Engineer: The site on Fam-a protein from Plasmodium yoelii yoelii is mostly beta strand, with greasy side chains lying among charged groups and backbone amides. A binder has to cover the former without leaving the latter short of partners. Ours is a helical minibinder of 72 residues.

The target sequence: MQFYNILLGKIVRVYNPNLVIIQQRSKTWPWSRQKYFYAIAAKFKISENKIIIVMSSANINDNNCKNKRNFENIIVKNANLFEANIDSEDDIRNGKLKKIFVNLSGHIIEKKTDRIYVTYFESISGIQILIIIYFNNC

The starting binder: QYVMTKEMLLRWAAYDSKSDEKIIKELYKVAKESGSGSTFKLAKLWIEKGIEKGKNDDADDADEPIKIANKN

Structure prediction before any mutation:
Amino acid sequence: MQFYNILLGKIVRVYNPNLVIIQQRSKTWPWSRQKYFYAIAAKFKISENKIIIVMSSANINDNNCKNKRNFENIIVKNANLFEANIDSEDDIRNGKLKKIFVNLSGHIIEKKTDRIYVTYFESISGIQILIIIYFNNC
Amino acid sequence: QYVMTKEMLLRWAAYDSKSDEKIIKELYKVAKESGSGSTFKLAKLWIEKGIEKGKNDDADDADEPIKIANKN
Repeated sequence: MQFYNILLGKIVRVYNPNLVIIQQRSKTWPWSRQKYFYAIAAKFKISENKIIIVMSSANINDNNCKNKRNFENIIVKNANLFEANIDSEDDIRNGKLKKIFVNLSGHIIEKKTDRIYVTYFESISGIQILIIIYFNNC
Repeated sequence: QYVMTKEMLLRWAAYDSKSDEKIIKELYKVAKESGSGSTFKLAKLWIEKGIEKGKNDDADDADEPIKIANKN
């Protein structure tokens, strides 16, 4: 059984208010190397009460000195043509973190009368995982 | 393992920005016509279209979402 502890998430570049690049950092175990990924994320407002945020890794040059191979997105192929250079922190540039990639994942955010529901989904090698996460609306 | 942080997700979601309603309706129509209600097929079409539409946008006036969504 693996645990994921999200340490930090931030927007590192904005193309428009609905299209950004994010960086996210996580750990599986306290003794493991910190992991990170970059991804293009797109936001779609479906209605006043429903928003979808979808993300996929692109051809992002993070200046990691130990990054030896390009990621090929097999699900969102036009992400492979999306290029960006991101001025990454020293720990990323010095190869101290484990780089990971996302083919396709996202969140469905629905506001209901008493709560905000967040549904998370991801595709890993064609396997679909759906997890419902909800928050109080206060 | 790719869940966005709650703070970044909700702050970006709350930032008032309009999506092209015609594109949203077209994408739903394509998903229904293909006989798939799959979240992943729809999500794939949406991110692909978002990349296409926003790839060359001038981002200079959009720095405010970074300041709003990011937290020290």

Analyst: All structures and binding effects here are computed rather than measured, so they may be mistaken. Each variant is compared with the working design, meaning the best so far.

Engineer: What happens with L9F and D58I in the binder?

Analyst: Predicted binding is weaker. L9, in helix 1, rests against target I53, H107 and I109, while loop residue D58 only grazes target Y15. Phenylalanine may be too bulky for the leucine's place, but the variant has no reliable pose, and either swap could be responsible.

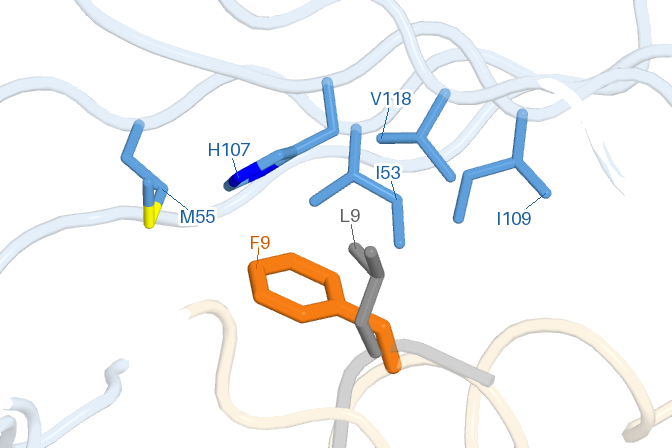
L9F, with the old side chain gray, the new one orange, and target I53, H107 and I109 among the blue residues. Only one of the repeated predictions is pictured each time, with dashes for its possible hydrogen bonds; the text follows the consensus of the predictions, so the two can differ.

Engineer: What about S19D, Y28R and P65I?

Analyst: That variant is expected to be a far stronger binder and becomes the working design. In helix 4, I65 reaches target V14 and P17, where proline makes no lasting contact. Loop position 19 trades a hydrogen bond to the target's K45 backbone for one to its N18, and R28 in helix 2 loses most of tyrosine's contact with target I46. The added nonpolar contact plausibly helps, though the three swaps share the credit.

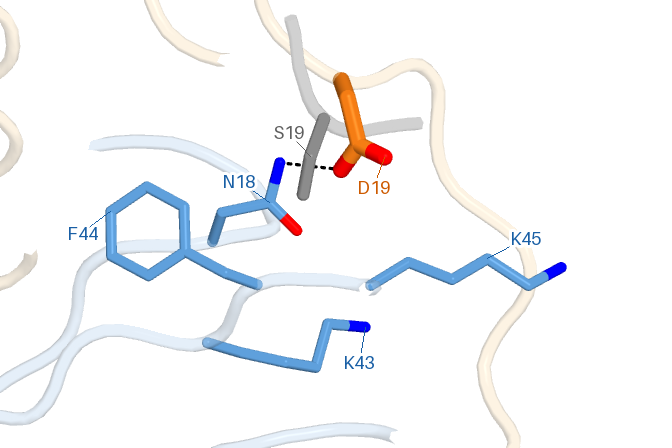
S19D beside target N18, K43, F44 and K45.

Engineer: And Q1V?

Analyst: The predicted effect is negative. The terminal glutamine just brushes target K10, and valine finds no consistent partner. Such sparse contacts don't explain the loss.

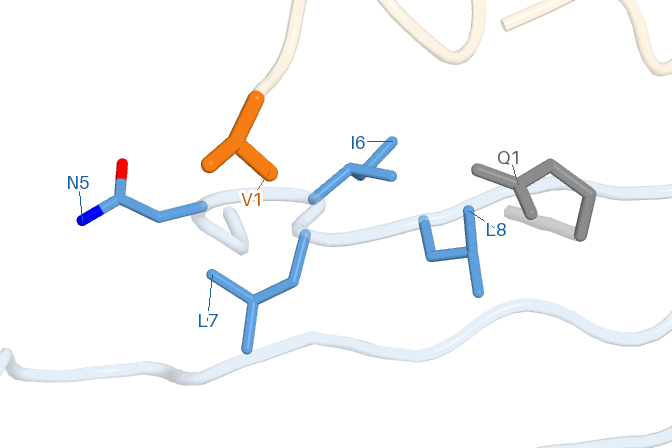
Q1V near target N5, I6, L7 and L8, with the old binder laid onto the new pose.

Engineer: How do W12I, I47R and I65F fare?

Analyst: They are predicted to destabilize the complex greatly, leaving its arrangement uncertain. W12 in helix 1 nestles among target I11, V20, A42 and I53 and hydrogen-bonds to the target's P17 backbone. Isoleucine has neither that breadth nor a side-chain donor. Arginine also brings charge where I47, in helix 3, meets target V54 and V76, and F65 may crowd target V14.

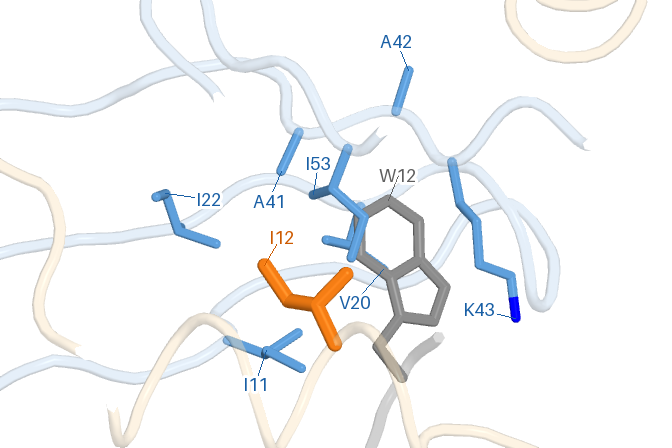
W12I among target I11, V20, A42, K43 and I53.

Engineer: Suppose the swaps are W12E, F40W and N70Y.

Analyst: Predicted binding is far weaker, with no trustworthy pose. Glutamate would put a charge in tryptophan's largely nonpolar pocket. The other swaps enlarge F40, which lies on target F121, and N70, which hydrogen-bonds to the target's I11 backbone, so they may contribute too.

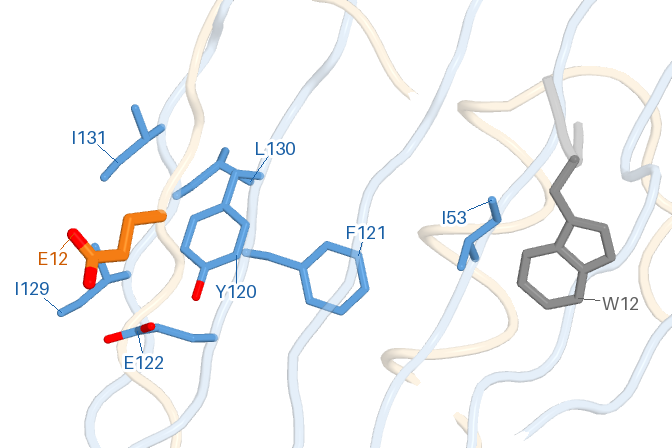
W12E with target I53, Y120, F121 and I129, the variant laid onto the earlier design's pose.

Engineer: What does I51V do alone?

Analyst: The variant is expected to be a weaker binder. The binder's I51, in helix 3, touches target I40, N78, A79 and F82. Valine, a carbon shorter, keeps only N78 and F82, suggesting that isoleucine's reach is needed to fill this hollow.

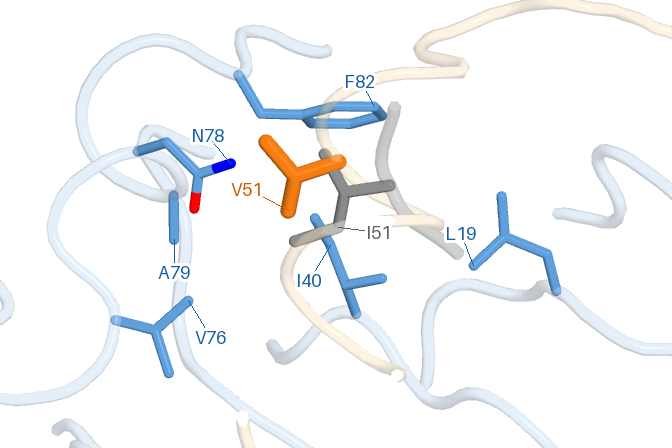
I51V facing target I40, N78, A79 and F82.

Engineer: And E48N with I65W?

Analyst: The predicted effect is strongly negative, and the binder cannot be placed with confidence. E48 hydrogen-bonds to target N78 through its backbone, which asparagine could also do. Tryptophan may overfill the spot by target V14 and P17, but that swap isn't isolated.

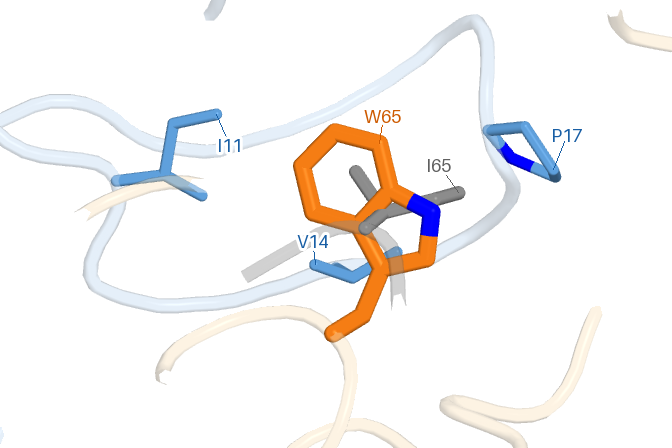
I65W next to target I11, V14 and P17.

Engineer: What comes of L9N and Y15D?

Analyst: Predicted binding is much weaker. Asparagine replaces the leucine against target I53, M55 and H107, where burying an amide is probably costly. The binder's Y15, in a loop, bonds to target K43 through its backbone. Without a dependable pose, its share of the loss is unclear.

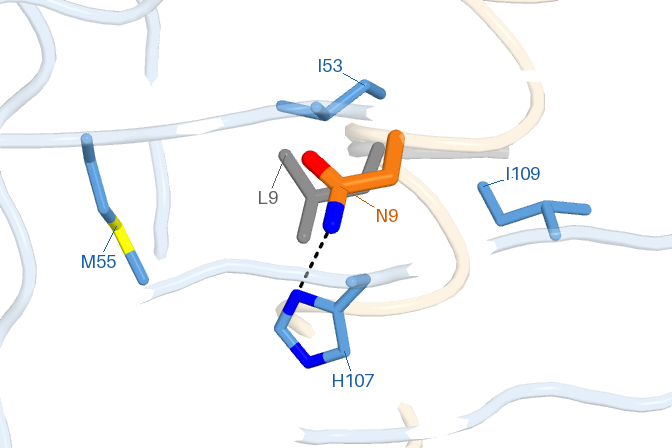
L9N alongside target I53, M55, H107 and I109.

Engineer: How about A13L and A59D?

Analyst: The pair is predicted to destabilize the complex severely. A13 in helix 1 sits against target I51, and loop residue A59 shares a backbone hydrogen bond with target Y15. Leucine might not fit, or aspartate might disturb the loop; the modelled pose is too uncertain to tell.

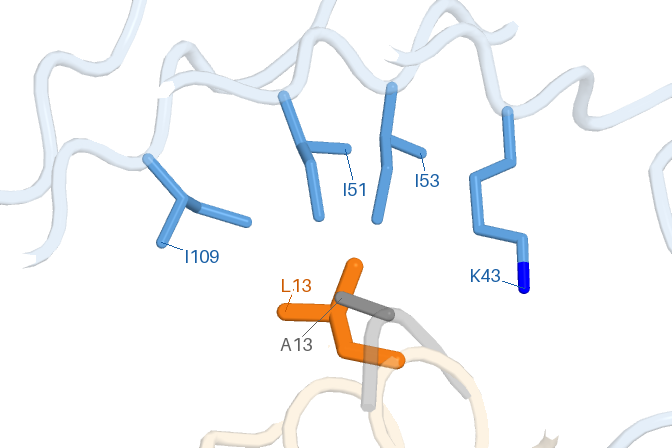
A13L near target K43, I51, I53 and I109.

Engineer: What do M4S and G50M give?

Analyst: The predicted effect is positive, and both join the working design. G50 in helix 3 hardly reaches the target, whereas methionine extends to its N18, L19 and A42. Loop position 4 only skims target L7 and L8 with either side chain. Filling a gap with flexible, nonpolar methionine is a reasonable explanation, though serine's part cannot be separated.

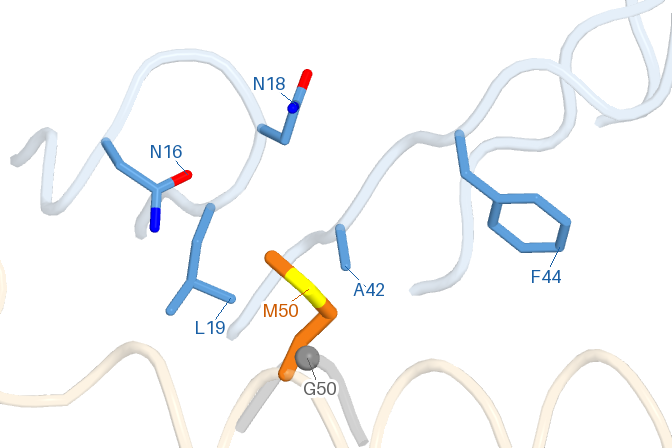
G50M beside target N18, L19, A42 and F44.

Engineer: And R28F, E48S and I65Y together?

Analyst: This is expected to be a far weaker binder. F28 touches target I46 but cannot make the hydrogen bonds that R28 now donates to the target's K45 and I46 backbone. Y65 keeps target V14 and loses P17. S48 retains the backbone bond to target N78 but no longer rests against it. These losses may add up.

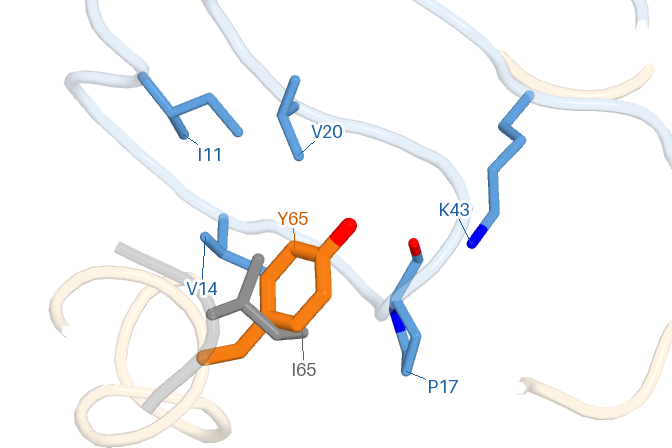
I65Y with target I11, V14, P17, V20 and K43.

Engineer: What is the effect of T5F with N70F?

Analyst: Predicted binding is weaker. F5 in helix 1 touches more of the target, including I22, M55 and H107, but gives up threonine's hydrogen bonds to target Q24 and the L8 backbone. F70 in helix 4 stays on target K10 and loses the bond to the I11 backbone. Extra greasy contact apparently fails to repay the lost polar pairing.

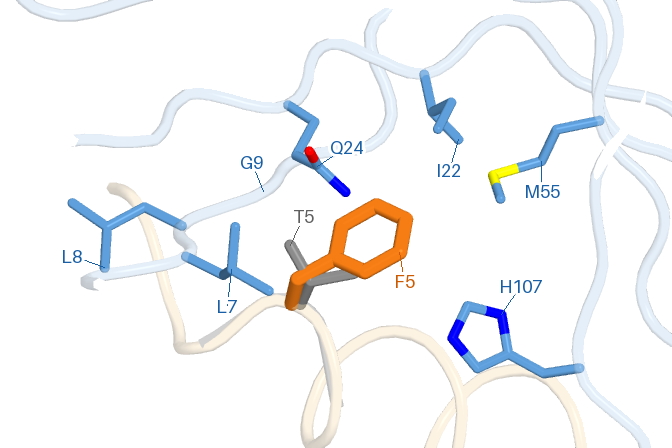
T5F among target L7, L8, I22, Q24 and H107.

Engineer: What about W46A?

Analyst: It is predicted to stabilize the complex and enters the working design. Tryptophan in helix 3 contacts target A42, K43 and F44. Alanine keeps only F44, while the binder's A31 gains contact with target I46. Perhaps the big ring crowds this region, and removing it lets helix 2 settle closer.

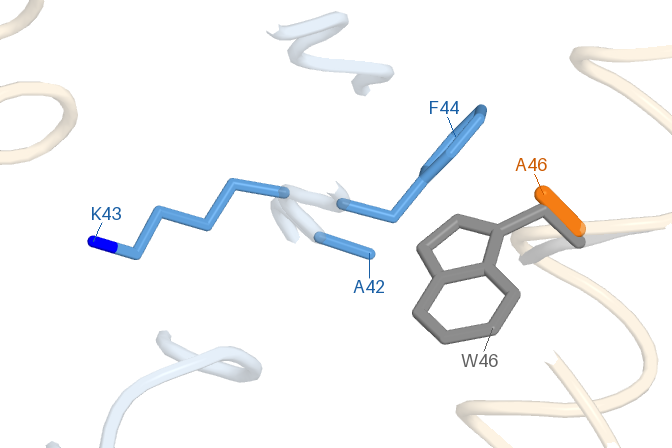
W46A opposite target A42, K43 and F44.

Engineer: How does a variant with W12E, L42F and M50W compare?

Analyst: Its predicted effect is heavily negative, and no credible pose emerges. Again a charge replaces the ring lying on target V20 and I53. L42 and M50 both touch target F44, so larger aromatics there might also cause crowding.

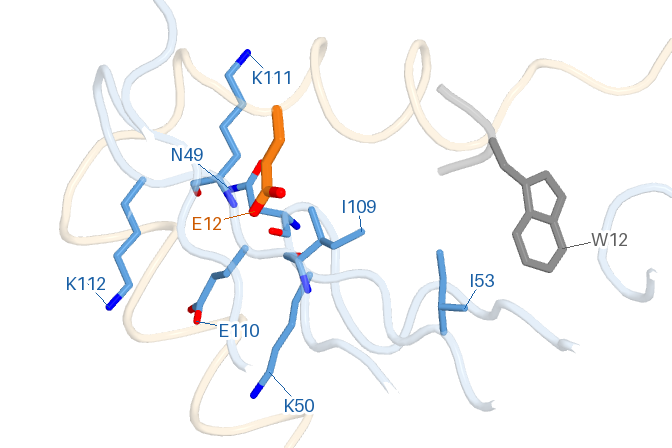
W12E with target K50, I53, I109 and E110, the variant laid onto the earlier design's pose.

Engineer: And I47E with G54A?

Analyst: Predicted binding is weaker. I47 fits against target A42, V54, M55 and V76. Glutamate keeps V76 and hydrogen-bonds to target S56 and N73, but leaves the rest of that patch. A54 reaches target F82, which the binder's K55 no longer touches. The new bonds probably don't cover the cost of partly burying a carboxylate.

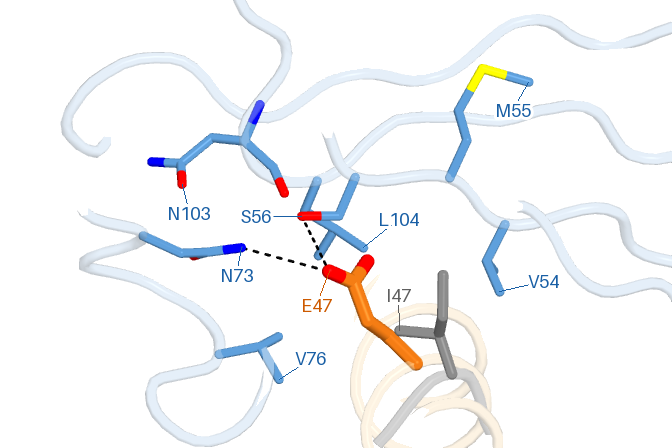
I47E near target V54, S56, N73 and V76.

Engineer: What follows from I47Y, A59V and I66Y?

Analyst: The variant is expected to be a much weaker binder. Y47 loses target A42 but hydrogen-bonds to the target backbone at I40 and S56. Y66 extends its contact from target V14 back to I11, while V59 loses alanine's faint contact. Elsewhere, the binder's T5, A31 and L42 lose interactions. The rings may shift the binder, but the contacts don't readily explain so large a drop.

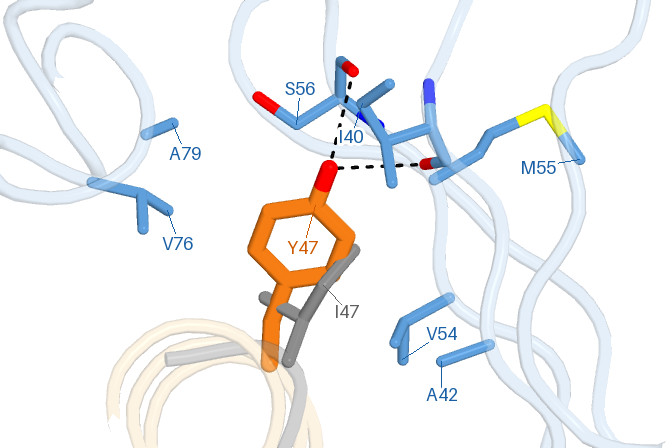
I47Y among target I40, V54, M55, S56 and V76.

Engineer: How about Y2M, K6F and E48L?

Analyst: Predicted binding is about the same, so the working design stays. M2 remains against target Q23 and R25 without tyrosine's hydrogen bonds. Position 6 moves from target F135 to V118, and L48 keeps the backbone bond to target N78 while adding V76. Either these positions are tolerant or gains offset losses.

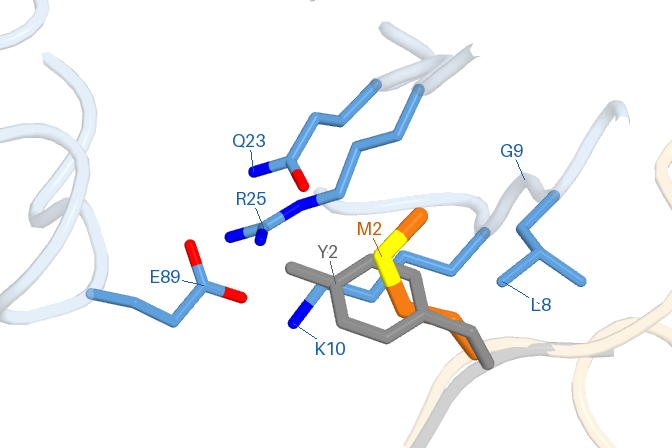
Y2M beside target K10, Q23, R25 and E89.

Engineer: And A43Y with K44M?

Analyst: The predicted effect is roughly neutral, and neither is kept. In helix 3, Y43 retains alanine's contacts with target V54, L104 and F121 and adds I52, while M44 largely lets go of target I75. There seems to be room for a ring, with no net benefit in this pairing.

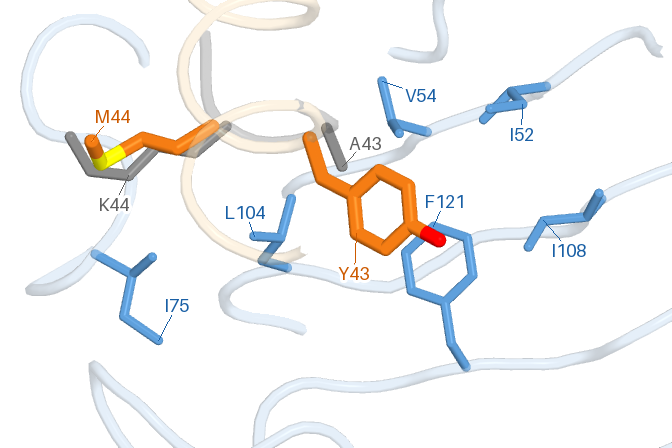
A43Y and K44M with target I52, V54, I75, L104 and F121.

Engineer: What does K55E do?

Analyst: It leaves predicted binding essentially unchanged and isn't carried forward. Lysine at the end of helix 3 leans on target F82, and glutamate on target Y15. Neither forms a salt bridge with the target, which may be why reversing the charge matters little.

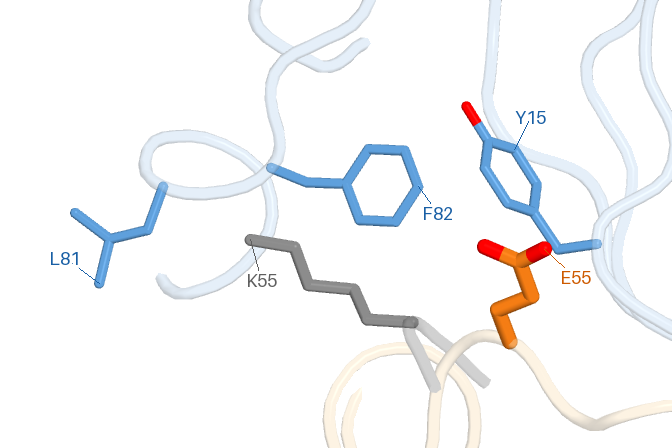
K55E near target Y15, L81 and F82.

Engineer: Which design is best overall?

Analyst: The one carrying M4S, S19D, Y28R, W46A, G50M and P65I. It is expected to be a far stronger binder than the start, and its interface is modelled with confidence.

Its sequence: QYVSTKEMLLRWAAYDSKDDEKIIKELRKVAKESGSGSTFKLAKLAIEKMIEKGKNDDADDADEIIKIANKN

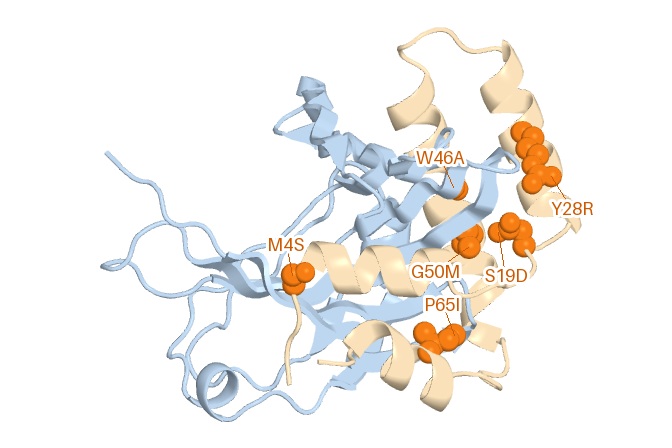
The whole final complex, target pale blue and binder pale orange, with side chains that differ from the start as orange spheres.

Engineer: So what does this target want from a binder?

Analyst: The predictions favor nonpolar side chains sized to their patches. In helix 1, that means W12 in the pocket around target V20, with L9 on target I53. In helix 3, it means I47 on target V54 and V76, M50 reaching target A42, I51 reaching target I40, and a small A46 against target F44. In helix 4, I65 covers target V14 and P17. Around these, they favor keeping T5, R28 and N70, whose side chains hydrogen-bond to the target backbone.

They disfavor variants with charge at binder positions 12 or 47, an amide or ring at 9, aromatics at 65, or valine at 51. Positions 2, 6, 43, 44 and 55 appear more forgiving. The size preferences at 46 and 51 rest on single swaps, while most others are inferred from combinations and deserve more caution.